# Designing a minibinder for a Legionella hemerythrin domain-containing protein

The target is a hemerythrin domain-containing protein from Legionella.

Target sequence: MDIYTYLHKDHLKVSKLFKEITASNNQSEREELFLEVQMELELHADPERDTFYKALDKRAKGKEDAEHGIKEHKEIKKALKAVRMAKSESEWLINMGKLMHTVEHHVEDEESSMFEDGKKIISEKQAKDLVDEMEAMKEKLRSSKKFLSNFSEEE

Starting binder sequence: MEKTIEEMIEILEEAAKDEDEIIQNLAEKFKASIEEAIAEGKSNAYLRERLEGQTFFIEMRKEAQ

Backbone model:
């Protein structure tokens, strides 16, 4: 498995959660699903920046792609915060729609031109090695105190 | 292709007539929220951002069916 297939699988997990949120008729269920969205995006963004985007940064065109992706990650983090901070069901639904739109736009940019540029910059061997690097970073995040306090159940 | 504020409001108005009762209820809530924002004098930039979220949520629900 290479980094492109790996990242695509992460994007599909989030897209599935978005569809489940919109199919639900129960606000409490939507909010539980949102916690999973938040977890998946937080496990994805910084490891992607520190592995895939860092590898892209070796060439001028890849640097532009990485900078754009980092900007979109900041927009996603802002949209996540807006959902968490919503004061009513109506505001939550509006902010969730904006989050979904922002994430889907980022995925489209990434899987189109950024992946094409990545294949010109990153060797097939490195594209496989980046998966192992990203998994190691995710495991470190999953075991961190901050992540455990946000996403684990109390024992 | 960027939709206008008026086009997005029309999307909400049509969604309020949808045969799916859940879409109807969402659209009614979204319309009320926009009408309140207009009455409060919110900027067009504010209204656009909210309408984009509202209309995208409805679009995703229609696709999930």
């Amino acid at each position: 498995m290479d980094i492109y297939t790996y990242l695509h699988k992460d994007h599909l997990k989030v897209s599935k959660l978005f569809k489940e949120i919109t199919a639900s008729n129960n606000q409490s269920e939507r909010e539980e699903l949102f916690l999973e969205v938040q977890m998946e995006l937080e496990l994805h963004a910084d490891p992607e920046r520190d592995t895939f985007y860092k590898a892209l940064d070796k060439r001028a065109k890849g640097k532009e792609d990485a900078e754009h992706g980092i900007k979109e990650h900041k927009e996603i983090k802002k949209a996540l915060k807006a959902v968490r901070m919503a004061k009513s069901e109506s505001e939550w639904l509006i902010n969730m729609g904006k989050l979904m739109h922002t994430v889907e736009h980022h995925v489209e940019d990434e899987e189109s031109s950024m992946f094409e540029d990545g294949k010109k910059i990153i060797s097939e061997k490195q594209a496989k090695d980046l998966v192992d690097e990203m998994e190691a970073m995710k495991e470190k995040l999953r075991s961190s105190k901050k992540f455990l306090s946000n996403f684990s159940e109390e024992e | 292709m960027e939709k206008t504020i008026e086009e997005m409001i029309e999307i909400l108005e049509e969604a309020a007539k949808d045969e799916d009762e859940i879409i109807q209820n969402l659209a009614e809530k979204f319309k009320a929220s926009i009408e309140e924002a207009i009455a409060e004098g919110k900027s067009n930039a504010y209204l656009r951002e909210r309408l984009e979220g509202q209309t995208f949520f409805i679009e995703m629900r229609k696709e999930a069916q």

Nothing here rests on binding measurements; every structure and every effect is a prediction.

## F57L

What happens when binder F57, in helix 3, becomes leucine? Predicted binding is weaker than for the starting design, our first baseline. The phenylalanine lies against target T22, L93, M96, G97 and M100, whereas the leucine variant cannot be placed reliably on the target. Leucine is hydrophobic too, but probably too small to cover this broad patch. F57 stays.

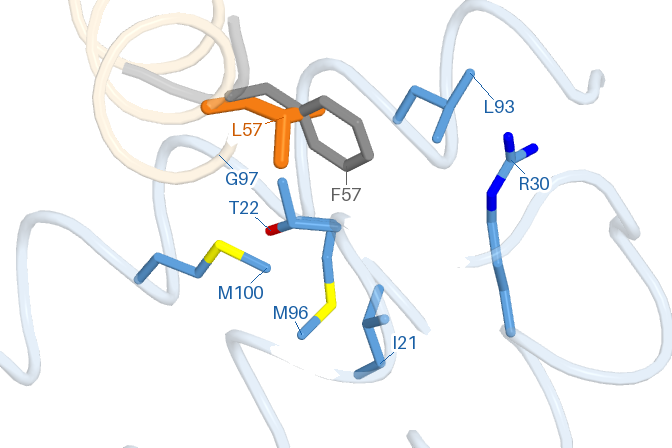
F57L is shown with the old side chain in gray, the new one in orange and target residues, including T22, L93, M96 and M100, in blue. Throughout, dashed lines are the polar contacts of just the one model drawn; some don't hold up in repeat predictions, and the text doesn't count them.

## G53H

How does histidine fare in place of G53, in binder helix 3? The edit is predicted to be damaging. Glycine only grazes target I94, G97 and K98, and with histidine the binding arrangement becomes uncertain. What looks like a vacancy may be a spot where the helices approach too closely for a ring. The baseline keeps its glycine.

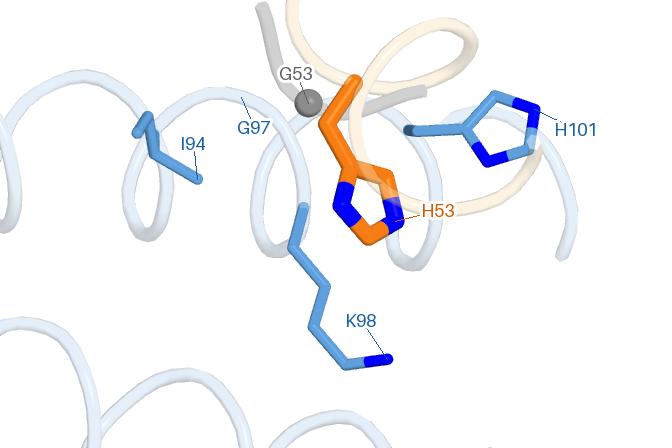
G53H is shown with target I94, G97, K98 and H101.

## F30M

What does methionine do at F30, in binder helix 2? Predicted affinity hardly moves. The ring rests on target L93 and I94, while methionine holds only I94, and small gains and losses appear elsewhere. A flexible hydrophobic chain seems an adequate substitute here, but it offers no advantage and is not adopted.

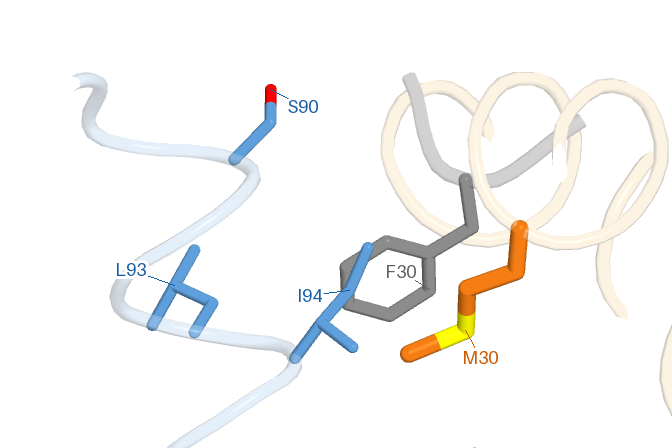
F30M is shown with target S90, L93 and I94.

## I22G

And if binder I22, in helix 2, is cut back to glycine? Predicted binding is much stronger. Isoleucine presses against N25 in a target loop, which glycine only brushes. Elsewhere, binder R61 gains a hydrogen bond to the backbone of target S24, binder E52 meets target H101, and binder M60 trades target M100 for K19.

Removing a branched hydrophobic group from beside a polar loop may let the binder settle more comfortably. The new contacts alone do not explain the gain, since those of R61 and E52 also appear with F30M. I22G becomes the baseline.

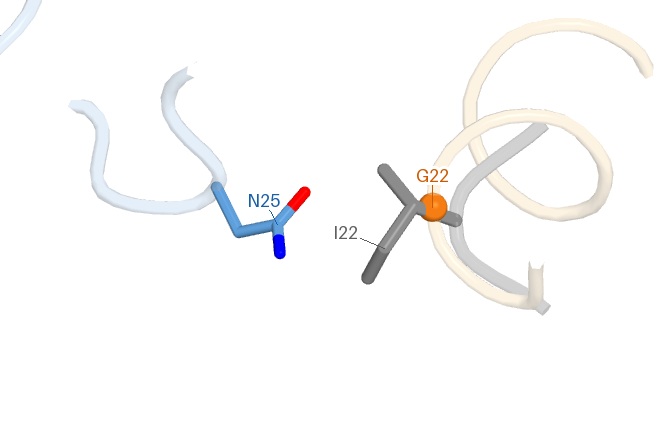
I22G is shown with target N25.

## R61N

Where does replacing binder R61, in helix 3, with asparagine lead? Predicted affinity falls sharply. Arginine leans on target T22 and hydrogen bonds to N25 and to the backbone of T22 and S24, despite the like charge of target R30 nearby. With asparagine, no dependable complex emerges. It can also donate hydrogen bonds, but presumably lacks the reach. R61 is retained.

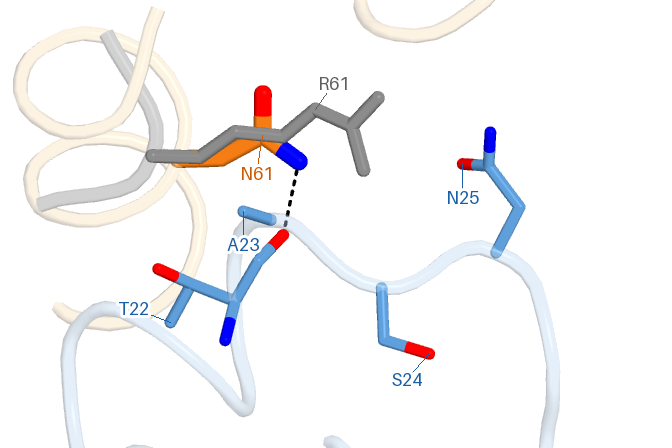
R61N is shown with target T22, A23, S24 and N25.

## A64V

What follows from valine at A64, near the end of binder helix 3? The edit is predicted to be tolerated, with no clear gain. Alanine skims target K19, T22 and A23, while valine makes fuller contact with K19 and A23. Extra contact at the rim apparently counts for little, and the baseline is unchanged.

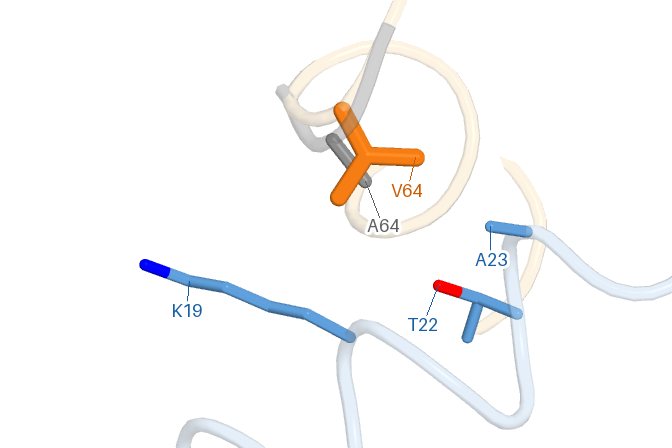
A64V is shown with target K19, T22 and A23.

## K29A

How does the binder respond when K29, in helix 2, is shortened to alanine? Predicted binding stays about level. In the baseline the lysine lies along target L93, whereas alanine makes no lasting contact. K29 formed a salt bridge with target E89 in the starting design, yet it appears dispensable here. With nothing gained, the edit is set aside.

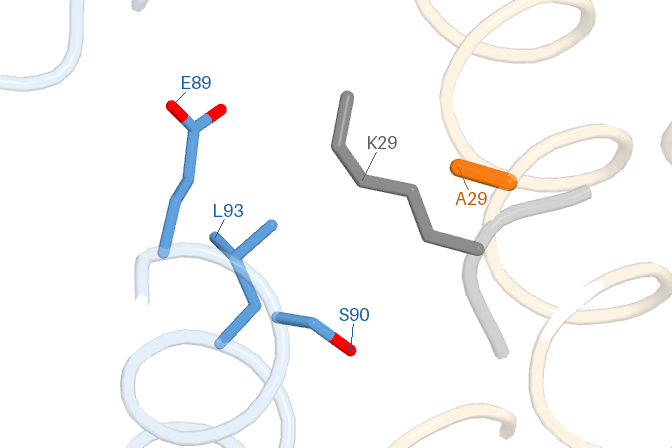
K29A is shown with target E89, S90 and L93.

## F56I

What is the effect of isoleucine at F56, in binder helix 3? Predicted affinity falls. Phenylalanine spreads across target M100, H101 and E104. Isoleucine keeps H101 and touches G97, but gives up M100 and E104. A compact, branched side chain seems to cover this surface less well than a flat ring, so F56 stays.

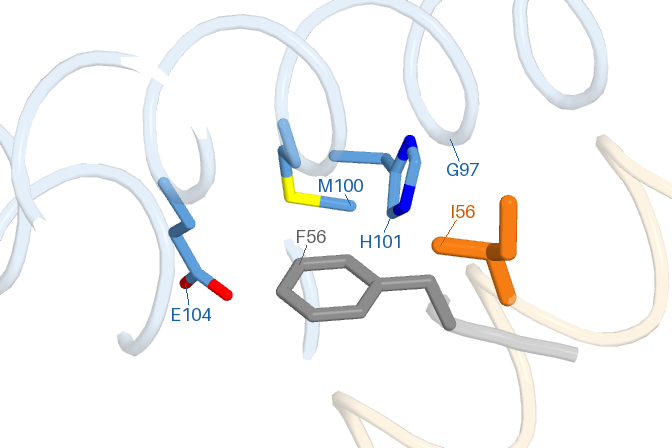
F56I is shown with target G97, M100, H101 and E104.

## F57D

What about aspartate at binder F57? This is predicted to be severely damaging. The ring's contacts with target T22, L93, M96, G97 and M100 give way to a complex that cannot be modelled with confidence. Like leucine, aspartate is smaller than phenylalanine, but it also brings a charge to a largely nonpolar patch, which could explain the heavier penalty. The edit is dropped.

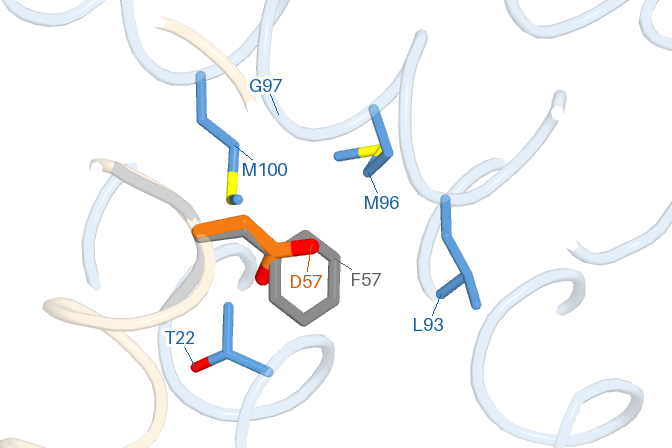
F57D is shown, with the variant laid onto the earlier design's pose, beside target T22, L93, M96, G97 and M100.

## F30Y

What changes when binder F30 gains a hydroxyl and becomes tyrosine? Predicted binding is weaker. Tyrosine keeps the contacts with target L93 and I94 and adds a hydrogen bond to the L93 backbone, while binder R50 loses a salt bridge with target E91. Since methionine is tolerated, the site may prefer a nonpolar group: one new hydrogen bond need not repay the cost of taking a hydroxyl out of water. F30 remains.

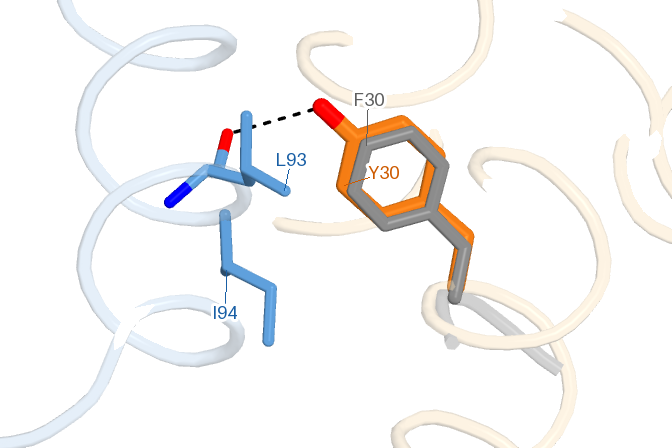
F30Y is shown with target L93 and I94.

## F56D

How does aspartate do at binder F56? Predicted affinity drops. Of the ring's partners, target M100, H101 and E104, only H101 is kept, and the salt bridge from binder R50 to target E91 also goes. As with isoleucine, lost coverage is a likely cause, and a negative charge near target E104 may add to it. The baseline stands.

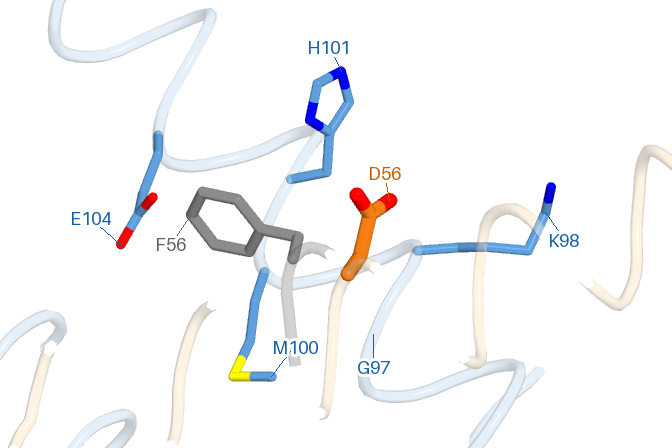
F56D is shown with target G97, K98, M100, H101 and E104.

## E52N

What comes of changing binder E52, in helix 3, to asparagine? The variant has weaker predicted binding. Glutamate reaches target H101, while the shorter, neutral asparagine finds no regular partner. That is an incomplete explanation, because A64V and K29A lose the same contact without penalty. The negative charge may matter, as E52 paired with target K98 in the starting design. Glutamate is kept.

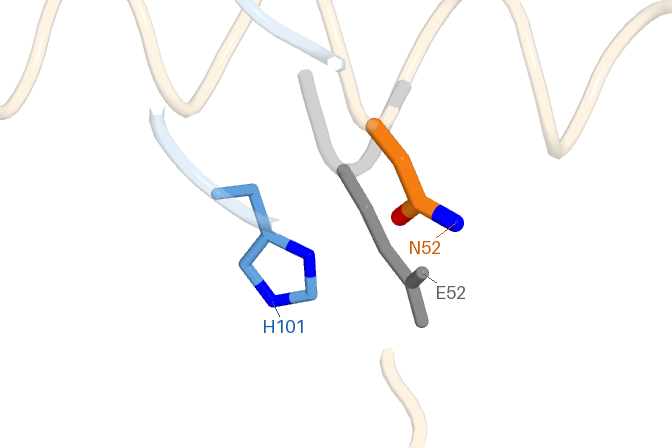
E52N is shown with target H101.

## S33H/F56Y

What do S33H in binder helix 2 and F56Y in helix 3 do together? Predicted affinity rises. Serine scarcely reaches target I94, whereas histidine sits against it and hydrogen bonds to target S90. Tyrosine preserves the aromatic contact with target M100 and H101, exchanging E104 for G97.

Histidine plausibly fills spare room while tyrosine maintains the coverage of a ring, but neither is tried alone, so the credit belongs to the pair. Both enter the baseline.

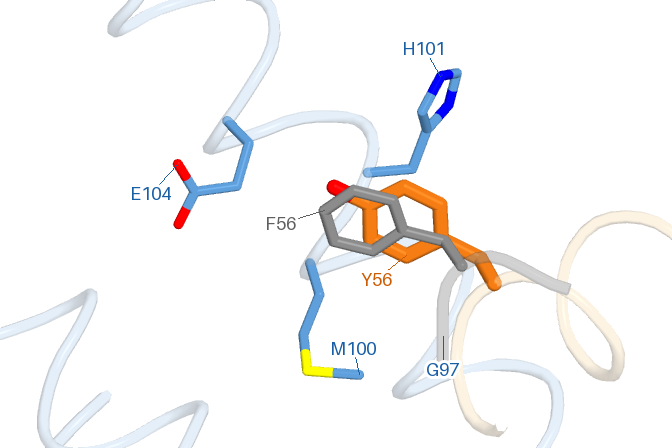
F56Y is shown with target G97, M100, H101 and E104.

## L26R

How does arginine fare at L26, in binder helix 2? Predicted binding is far weaker. Leucine makes a hydrophobic contact with target L93, and the arginine variant has no well-defined position on the target. A long, charged side chain probably suits that nonpolar partner poorly, and target R30 may repel it. L26 stays.

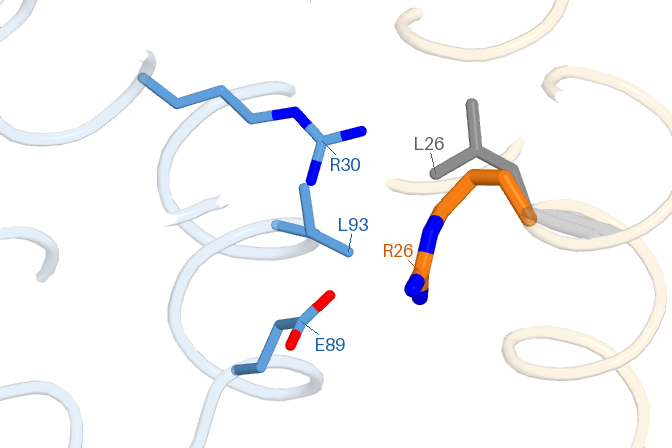
L26R is shown, with the variant laid onto the earlier design's pose, beside target R30, E89 and L93.

## E49L

And leucine in place of E49, in binder helix 3? The edit is predicted to be highly damaging. Glutamate lies against target K98 and forms a salt bridge with it; with leucine, the way the proteins meet is left in doubt. Leucine could touch the lysine's carbon chain but cannot pair with its charge, which suggests that the charge pairing matters. E49 is retained.

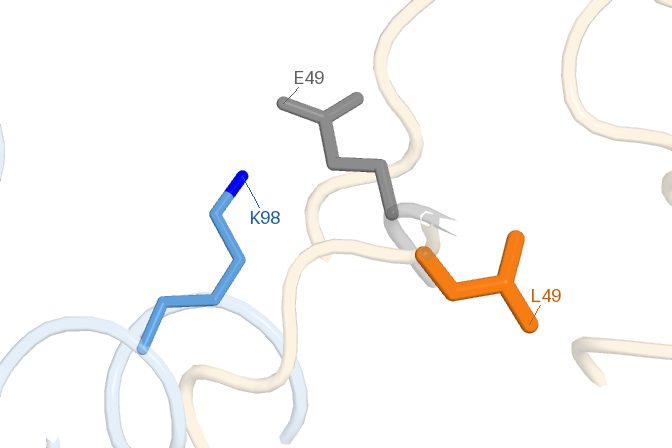
E49L is shown, with the variant laid onto the earlier design's pose, beside target K98.

## Y56Q/R61K

What results from combining Y56Q and R61K in binder helix 3? Predicted affinity falls steeply. Glutamine keeps target G97 and H101 but loses M100, and binder L26 parts from target L93. Lysine reproduces arginine's hydrogen bonds to target T22, S24 and N25, and adds one to the A23 backbone.

Losing the ring fits the earlier results at position 56, but lysine may also be a poorer substitute than its contacts suggest. The two effects cannot be separated, and neither edit is kept.

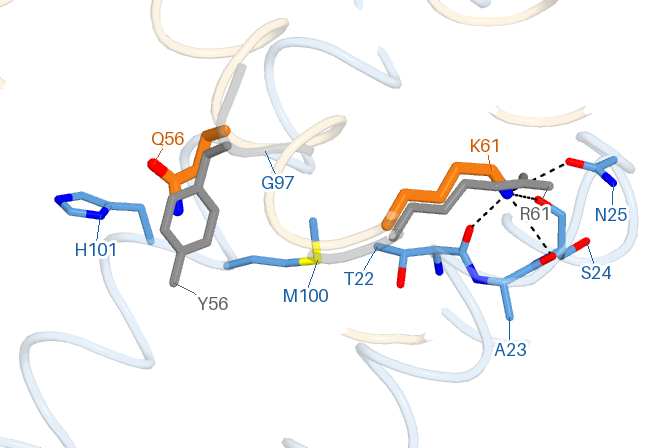
Y56Q/R61K is shown with target T22, A23, S24, N25, G97, M100 and H101.

## R50N/Q54R

How does the pair R50N/Q54R, also in binder helix 3, turn out? Predicted binding is much weaker. Both original side chains rest on target I94, and the variant yields no trustworthy arrangement. Asparagine may offer I94 too little nonpolar surface, or the new arginine may crowd the site. Either or both could be responsible, and the baseline holds.

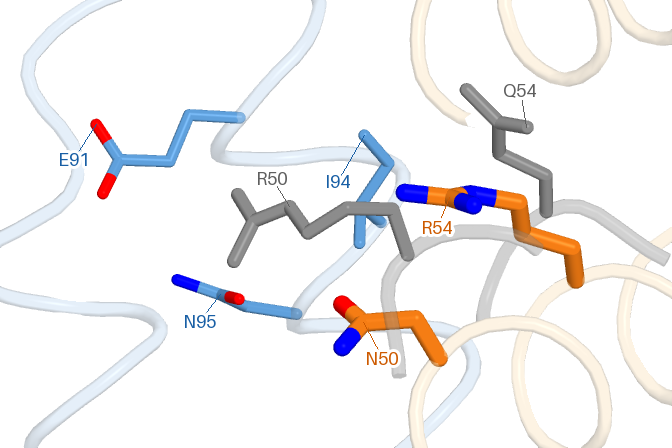
R50N/Q54R is shown with target E91, I94 and N95.

## R50F

What does phenylalanine do at binder R50? The edit is predicted to be advantageous. Both side chains contact target I94, but a hydrophobic ring is probably a better partner for isoleucine than a chain with a charged tip. Binder F30 regains I94 as binder Q54 leaves it. Binder K29 settles against target S90 and L93, losing a salt bridge to target E89, and binder H33 loses its hydrogen bond to S90. Better nonpolar packing seems to outweigh those polar losses, and R50F joins the baseline.

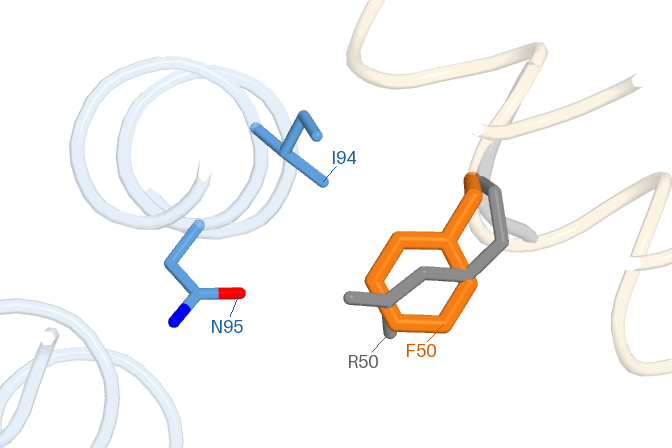
R50F is shown, with the old binder laid onto the new pose, beside target I94 and N95.

## I22G/S33H/R50F/F56Y

The best design overall carries these four edits. Its predicted binding is far stronger than that of the starting design, and its interface is modelled with confidence.

Final binder sequence: MEKTIEEMIEILEEAAKDEDEGIQNLAEKFKAHIEEAIAEGKSNAYLREFLEGQTYFIEMRKEAQ

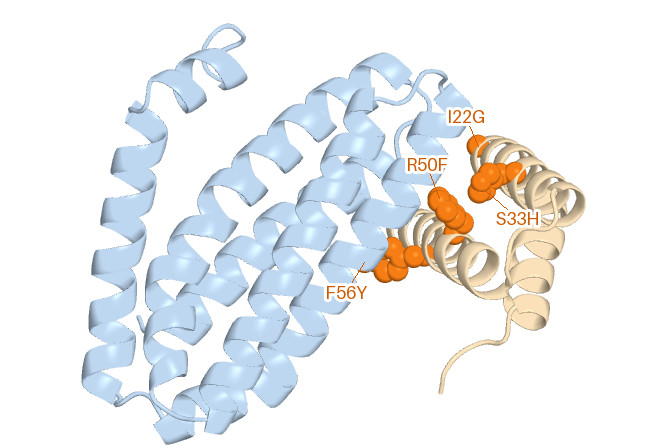
The whole final complex is shown with the target in pale blue, the binder in pale orange and the side chains that differ from the start as orange spheres.

## What this target wants from a binder

The predictions favor a hydrophobic center built on binder helix 3. Phenylalanine at binder 57 covers target T22, L93, M96, G97 and M100, and an aromatic ring at binder 56 lies across target M100 and H101. Smaller or charged replacements are disfavored at both. Target L93 and I94 suit nonpolar partners: leucine at binder 26, phenylalanine or methionine at 30, and phenylalanine at 50. Histidine at binder 33 also meets I94, though its support comes only in combination with F56Y.

Around this center, the predictions favor particular polar groups. Arginine at binder 61 reaches the target backbone at T22 and S24 and hydrogen bonds to N25, glutamate at binder 49 pairs with target K98, and glutamate at binder 52 is preferred to asparagine. Binder positions 29 and 64 appear more forgiving.

The predictions also favor leaving room, with glycine at binder 22, beside target N25, and at binder 53, facing target G97. They argue against bulk at those spots, arginine at binder 26, a hydroxyl on the ring at binder 30, and trading the charge at binder 49 for a hydrophobic side chain.